The target is a WYL domain-containing protein from Christensenella.

Target sequence: MDIIDRTLAFAKREDRPVIVVYQGKKGISQRRVYVRGIAGDKITVYCTQKKAIRVFDRAGVLSAMLADE

Starting minibinder sequence: LREAFREAFEIVANTDSPAEAKRAFEDFARKIGDYYFVENLRQAYKQIAKDAKSAAEKKEKARTVFSIQRDWWLRRNQ

Computed backbone of the complex, before any changes:
């Protein structure tokens, strides 16, 4: 279980925000999210700036760092 | 510390040696004193290197991630 997986699981359990670097179809972006679900190759998050639920491919999550609350 | 980020990127982006890349990340972590951040960056690089279709694509994506994470880290630590 790598540091990214550990960070995502911890953040979901503790309801802590995460700074994620995500590689999607539109390119690489940095996002501040709360982790709502972790299921296989999908991560369900709440994006604070967009105030929306998004589903990420786990393979696209390049980096995950706990953010300040 | 901007120079530390530049130095680490130049080594990592231009090496074909997994051992050299690992050493570069270790030296970088020691220099900036943040092993958690650098391990996160190393994982991003590993995934980029695994998925890239060319050396040019690998360099481009690694530069993007290094720049984003450098700016984020400097804002928090200055």
């Amino acid at each position: 279980m790598d540091i990214i997986d550990r960070t995502l699981a911890f953040a979901k359990r503790e309801d802590r925000p995460v700074i994620v670097v995500y590689q999607g179809k539109k390119g690489i972006s940095q996002r501040r999210v709360y982790v709502r679900g972790i299921a296989g190759d999908k991560i369900t998050v709440y994006c604070t700036q967009k105030k929306a639920i998004r589903v990420f491919d786990r393979a696209g999550v390049l980096s995950a760092m706990l953010a300040d609350e | 510390l901007r120079e530390a980020f530049r130095e680490a990127f130049e080594i990592v982006a231009n090496t074909d040696s997994p051992a050299e890349a690992k050493r570069a990340f270790e030296d970088f972590a020691r220099k900036i004193g943040d092993y958690y951040f650098v391990e996160n960056l190393r994982q991003a690089y590993k995934q980029i290197a695994k998925d890239a279709k060319s050396a040019a694509e690998k360099k481009e994506k690694a530069r993007t991630v290094f720049s984003i994470q450098r700016d984020w880290w400097l804002r928090r630590n200055q």

All structures and binding outcomes described here come from computational prediction, not from measurement.

## Variant 1: Q69M

Q69, on the binder's fourth helix, lies against the target's V21 and hydrogen-bonds to its Q30 and S63. Replacing it with methionine is predicted to boost binding, and this variant becomes the parent sequence, the design on which further substitutions are made.

M69 gives up those interactions and rests against target S63 and M65, while binder Y36 gains a hydrogen bond to the backbone of target A64. A flexible, nonpolar side chain may suit this partly hydrophobic strand surface better than an amide, which is costly to strip of water.

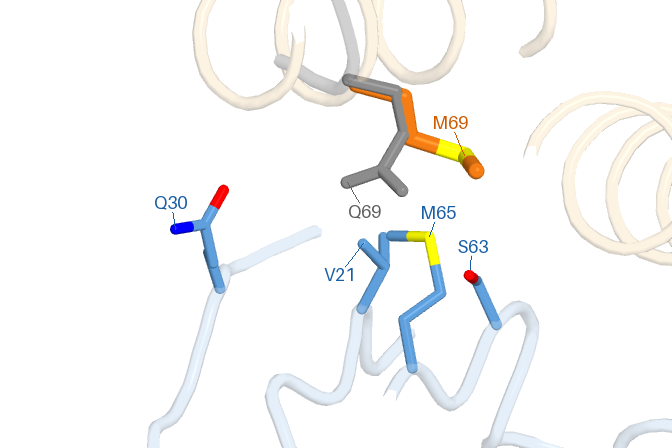
Q69M beside target V21, Q30, S63 and M65, with the old side chain in gray, the new one in orange and target residues in blue. These views use one predicted model apiece and draw its polar contacts as dashes; the description keeps to bonds found in a majority of the models.

## Variant 2: S67G

Binder S67, also on helix 4, has no lasting contact with the target. With glycine in its place, the design ranks about the same, and the parent sequence is kept. G67 makes no consistent contact either, so the serine side chain seems to add little to the interface.

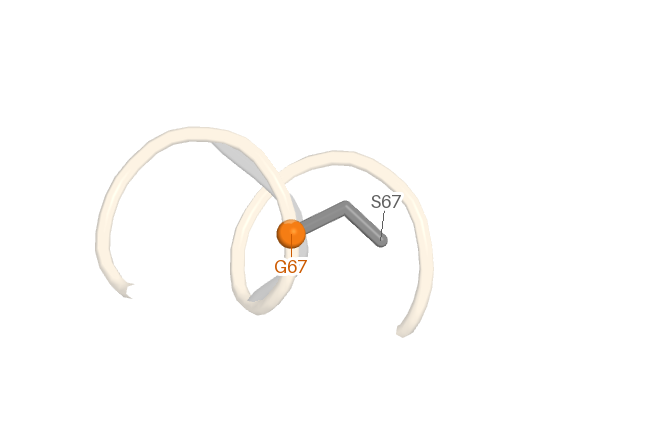
S67G, with no target residue near enough to be drawn.

## Variant 3: Y36F and W72F

Y36, on binder helix 3, touches target I3 and M65 and hydrogen-bonds to T7 and the backbone of A64 and L66. W72, on helix 4, covers target I19 and M65. Changing both to phenylalanine gives a poorer predicted binder, and neither substitution is kept.

F72 still reaches I19 and M65, but F36, lacking the hydroxyl, retains only I3. Binder N40 also loses its bond to the A64 backbone. The missing hydrogen bonds are a plausible cause, although the smaller ring at 72 may contribute.

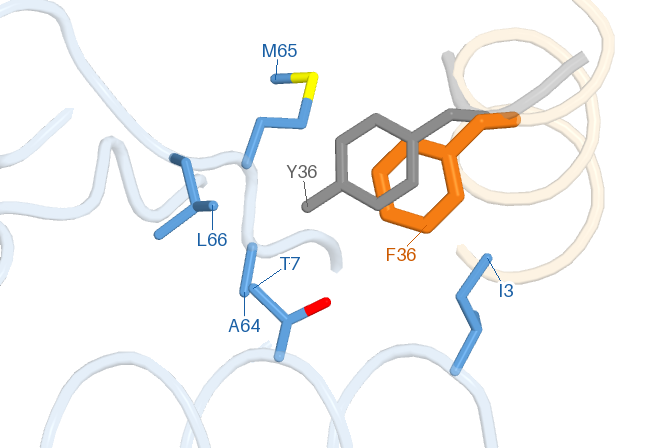
Y36F with target I3, T7, A64, M65 and L66.

## Variant 4: F37Y and M69F

Binder F37, on helix 3, leans on target M65, and M69 meets S63 and M65 from helix 4. The variant with tyrosine and phenylalanine at these positions is expected to be a much weaker binder, so the parent sequence stands.

Both new rings touch M65, and F69 also contacts target S63 and V21. However, binder Y36 loses its hydrogen bonds to T7 and the A64 backbone, and binder E39 leaves target I3. Extra bulk around M65 may displace helix 3, though either substitution could be responsible.

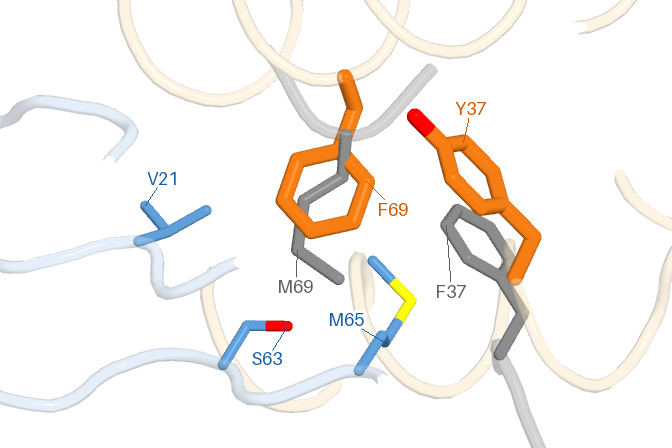
M69F and F37Y with target V21, S63 and M65.

## Variant 5: Y36K and K61F

Lysine replaces binder Y36, which contacts target I3, T7 and the A64 to L66 stretch. Phenylalanine replaces K61 on helix 4, which hydrogen-bonds to target Q23 and lies along I28. The pair underperforms severely in silico and is discarded.

The model cannot place this binder with confidence, so there are no new contacts to interpret. Putting a flexible, charged chain where a ring sat between hydrophobic residues is probably unfavorable, but its effect cannot be separated from that of K61F.

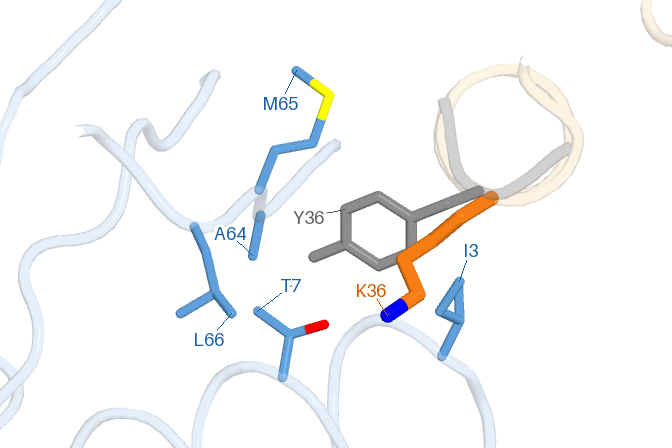
Y36K, overlaid on the parent's pose, with target I3, T7, A64, M65 and L66.

## Variant 6: V65A

The binder's V65, on helix 4, sits against target V21 and I28. Shortened to alanine, it gives a design that ranks higher and becomes the parent sequence.

A65 touches only I28, which binder I68 now reaches as well. Removing a β-branched side chain may let the helix settle more comfortably on the target's strands. Alanine also favors helix formation more than valine does.

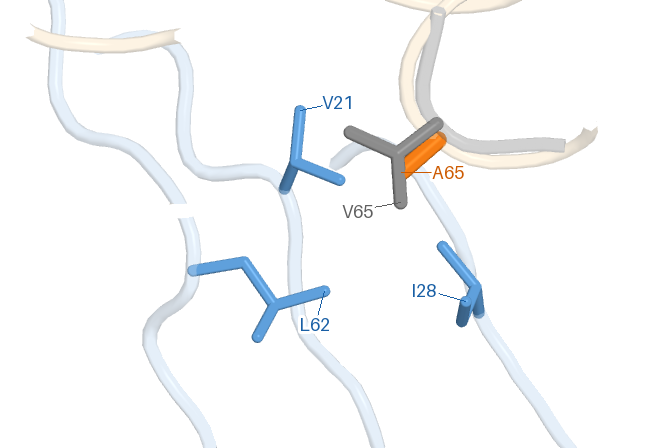
V65A with target V21, I28 and L62.

## Variant 7: Q47R

Q47, on binder helix 3, rests on target L62. Arginine here is predicted to diminish binding and is not adopted.

R47 forms salt bridges with target D2 and D5, touches I4, and hydrogen-bonds to the backbone of R58 and V61. Yet the L62 contact goes, as does the bond from binder Y36 to the A64 backbone. Salt bridges exposed to water often yield little net benefit, and these may not repay the losses.

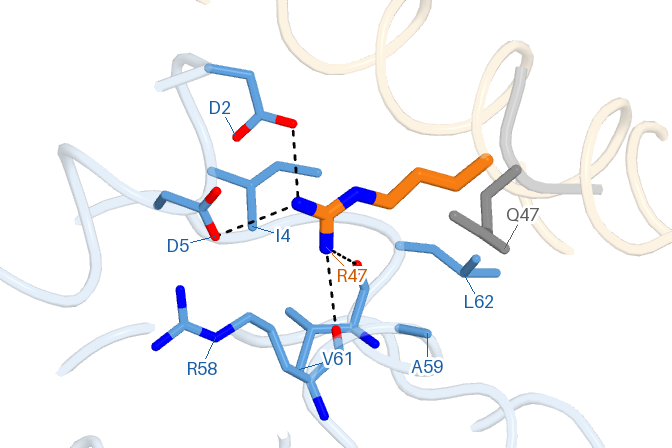
Q47R with target D2, I4, D5, R58, V61 and L62.

## Variant 8: Q43L and K61L

Binder Q43, on helix 3, contacts target I4, while K61 hydrogen-bonds to target Q23 and touches I28. Leucine at both positions outperforms the parent sequence in silico, and both substitutions are carried forward.

L43 lies against target D2 as well as I4. L61 keeps I28 but cannot bond to Q23, and binder A65 loses touch with I28. Each leucine puts a nonpolar group beside an isoleucine, which could explain the gain, but this variant alone cannot show which matters.

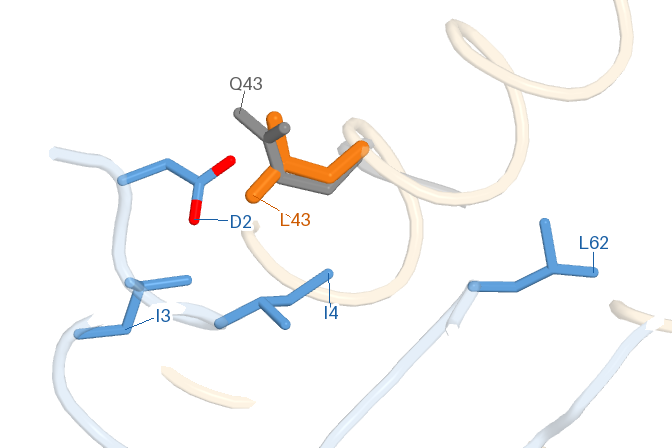
Q43L with target D2, I3, I4 and L62.

## Variant 9: L43G

Glycine removes the binder side chain that contacts target D2 and I4. Predicted binding falls sharply, and L43 stays. No reliable bound arrangement emerges for the variant. Glycine probably leaves I4 uncovered, and its backbone flexibility may also destabilize helix 3.

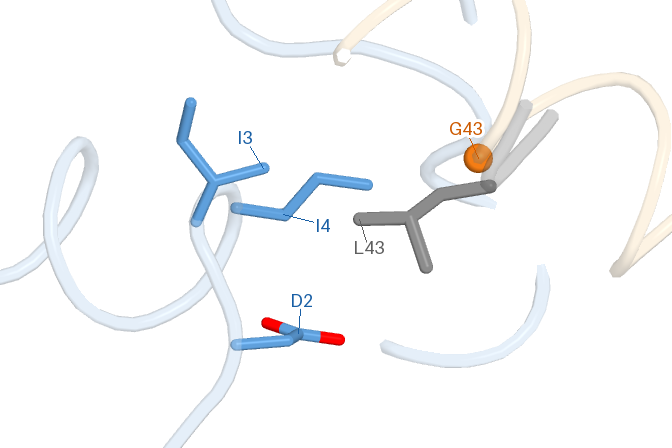
L43G with target D2, I3 and I4.

## Variant 10: F37L and N40E

Binder F37 and N40, on helix 3, both touch target M65, and N40 also hydrogen-bonds to S63 and the A64 backbone. With leucine and glutamate in their places, the design ranks far lower and is set aside.

Its position on the target is too uncertain for contacts to be read. Glutamate is longer than asparagine, carries a charge and cannot donate hydrogen bonds from its side chain, so it may fit the strand poorly. Losing the ring at 37 could also matter.

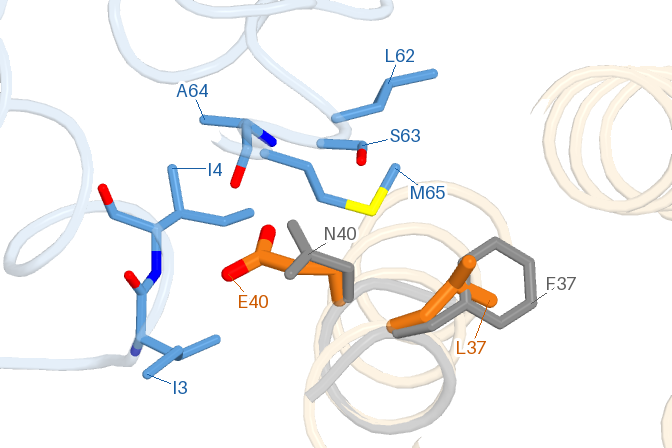
N40E and F37L, overlaid on the parent's pose, with target S63, A64 and M65.

## Variant 11: N40L

Here binder N40 changes alone, trading the amide that engages target S63, A64 and M65 for a nonpolar group of similar size. The result is a much poorer predicted binder, and the parent sequence keeps its asparagine.

L40 touches only target I3. Binder Y36 and F37 both come away from M65, and Y36 loses its bond to the A64 backbone. On helix 4, I68 picks up target V21 and M69 picks up M65, evidently without compensating. The hydrogen bonds of N40 appear to hold helix 3 in register with the strand.

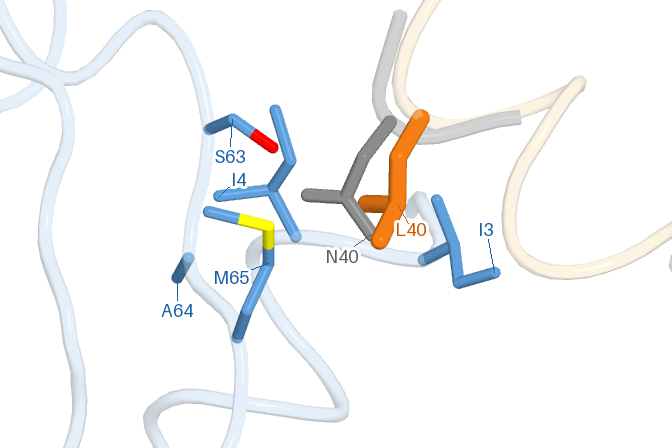
N40L with target I3, S63, A64 and M65.

## Variant 12: L43A

Alanine cuts binder L43, the neighbor of target D2 and I4, down to a methyl group. This variant is expected to be a far weaker binder and is dropped.

A43 keeps I4 but no longer reaches D2, and binder A44 gains a backbone-to-backbone hydrogen bond with target L62. Since alanine is a good helix former, this result and the glycine one together suggest that the position needs side-chain bulk to cover the target.

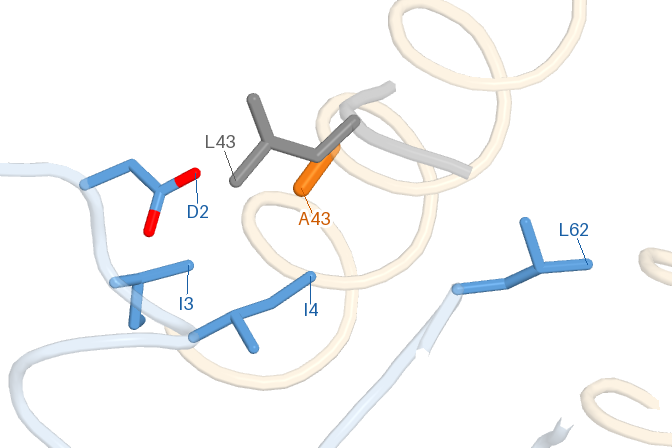
L43A with target D2, I3, I4 and L62.

## Variant 13: Y36F and N40A

These substitutions remove the hydroxyl of binder Y36 and the amide of N40, whose hydrogen-bond partners are target T7, S63 and the backbone of A64 and L66. Together they are predicted to diminish binding greatly, leaving the parent sequence in place.

The model finds no dependable way to seat the binder. This is consistent with these polar groups anchoring helix 3, though their separate shares remain unknown.

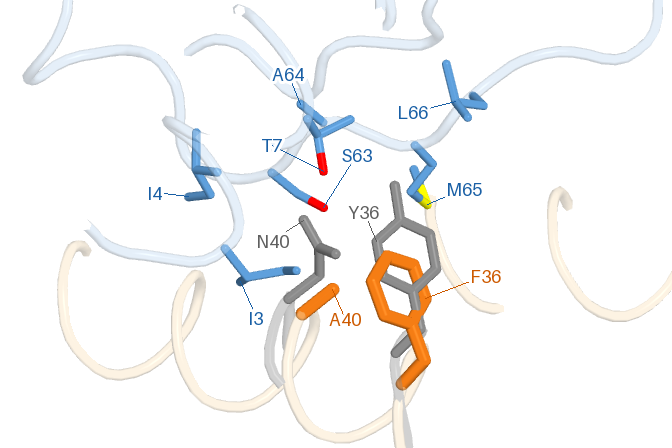
Y36F and N40A with target I3, T7, S63, A64, M65 and L66.

## Variant 14: L61Q

Binder L61, which touches target I28, becomes glutamine. Predicted binding is essentially unchanged, and the parent sequence retains leucine.

Q61 keeps I28 and hydrogen-bonds to target Q23, while binder A65 regains I28. The position seems to accept polar and nonpolar chains alike, which suggests that Q43L supplied most of the gain in variant 8.

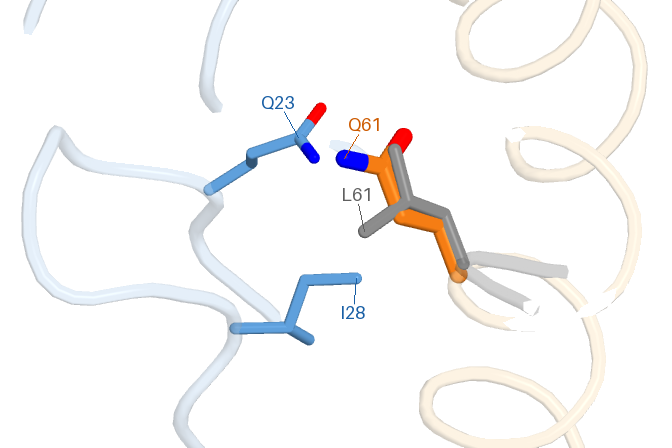
L61Q with target Q23 and I28.

## Variant 15: E39Q and A44S

On binder helix 3, E39 lies against target I3 and A44 against L62. Changing them to glutamine and serine underperforms in silico, so neither is retained.

Q39 and S44 touch the same partners as before, and the contacts do not explain the decline. A hydroxyl beside L62 or the loss of a negative charge could each play a part.

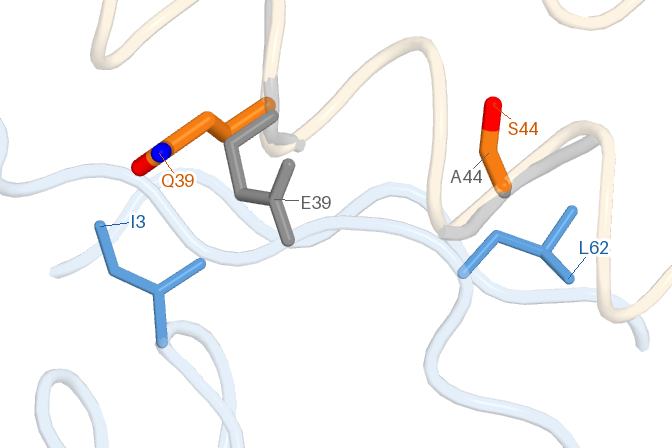
E39Q and A44S with target I3 and L62.

## Variant 16: W72V

Valine replaces the binder's large W72 ring, which spans target I19 and M65. The variant ranks lower, and tryptophan stays.

V72 still touches both residues, but neighboring contacts shift. Binder L43 gains target I3 and R76 bonds to the L66 backbone, while N40 loses its contact with M65 and I68 with I28. A smaller side chain presumably buries less of this hydrophobic patch, which would also fit the result with W72F.

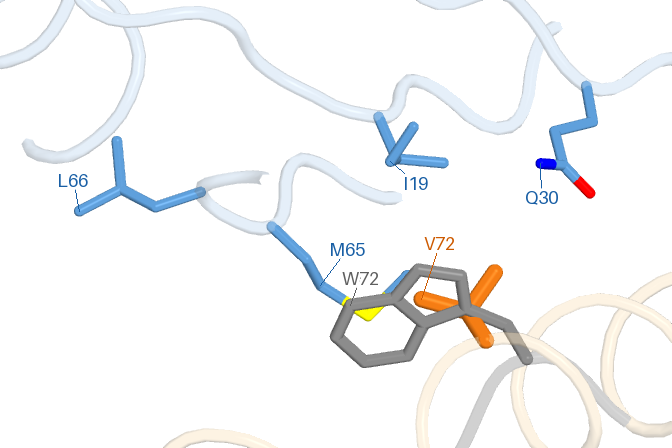
W72V with target I19, Q30, M65 and L66.

## Variant 17: I68G and R76L

On helix 4, binder I68 contacts target I28 and Q30, and R76 forms a salt bridge with target D68. Substituting glycine and leucine, respectively, yields a far poorer predicted binder that is not carried forward.

The modelled placement is unreliable. The pair removes a nonpolar contact and a charge pair while putting glycine into a helix, and any of these could account for the drop.

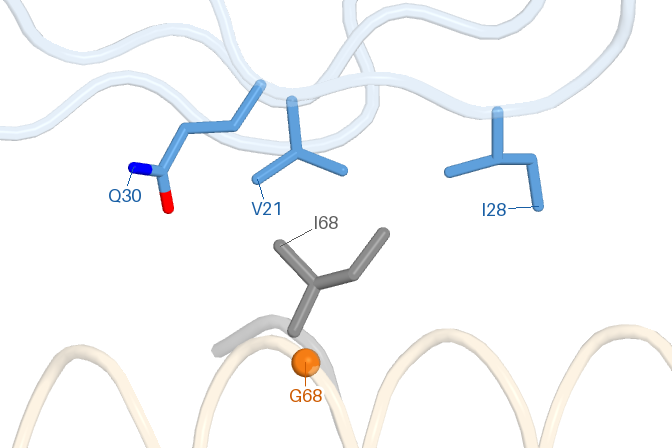
I68G, overlaid on the parent's pose, with target V21, I28 and Q30.

## Variant 18: I48L and L61K

Binder I48, on helix 3, touches target L62, and L61 touches I28. With leucine at 48 and lysine back at 61, the design performs about as well in silico as the parent sequence, which is retained.

L48 preserves the L62 contact. K61 keeps I28 and restores the hydrogen bond to target Q23, and binder A65 again meets I28. Both positions appear tolerant of these exchanges.

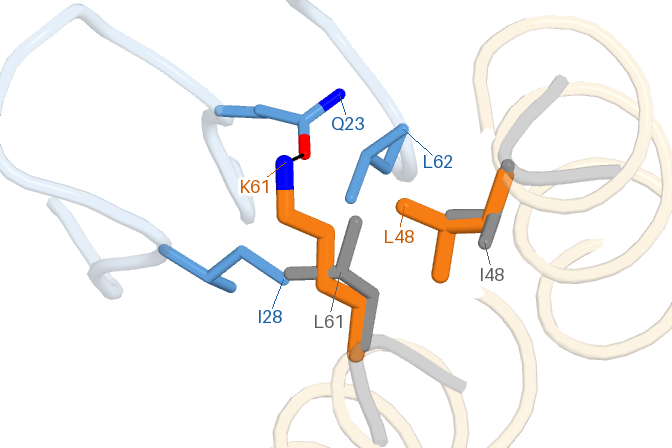
I48L and L61K with target Q23, I28 and L62.

## The resulting design and its interface

The best design overall is variant 8, which carries Q43L, K61L, V65A and Q69M. It ranks far higher than the starting design, and its interface is predicted with confidence.

Final sequence: LREAFREAFEIVANTDSPAEAKRAFEDFARKIGDYYFVENLRLAYKQIAKDAKSAAEKKELARTAFSIMRDWWLRRNQ

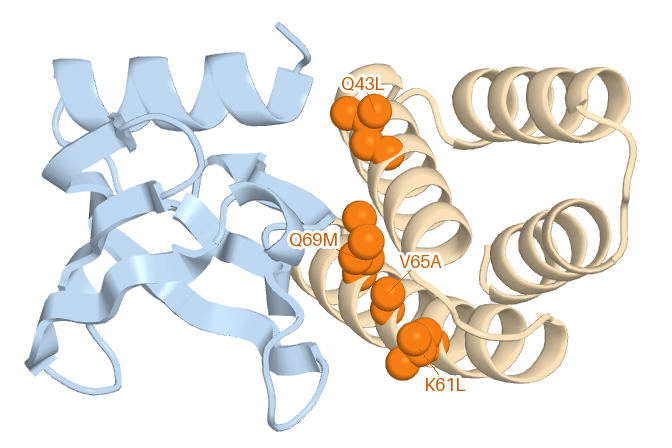
The final complex, with the target in pale blue, the binder in pale orange and side chains that differ from the start as orange spheres.

The predictions favor a binder that pairs a precise polar anchor with well-fitted nonpolar side chains. On helix 3, the anchor is N40 and Y36, which hydrogen-bond to the target's S63 to L66 strand and to T7. Position 43 favors a substantial nonpolar side chain, such as leucine, against target D2 and I4. Binder F37 covers target M65, and A44, Q47 and I48 gather around L62.

On helix 4, the predictions favor small alanine at 65, flexible methionine at 69 near target S63, and tryptophan at 72 over I19 and M65. Binder I68 and the R76 salt bridge to target D68 seem worth keeping, although they are only tested together. Position 61 accepts leucine, glutamine or lysine, and position 67 tolerates glycine.

The changes to avoid, by these predictions, are removing the polar anchor, shrinking positions 43 or 72, enlarging 37 and 69 together, and trading the L62 contact at 47 for the salt bridges of an arginine.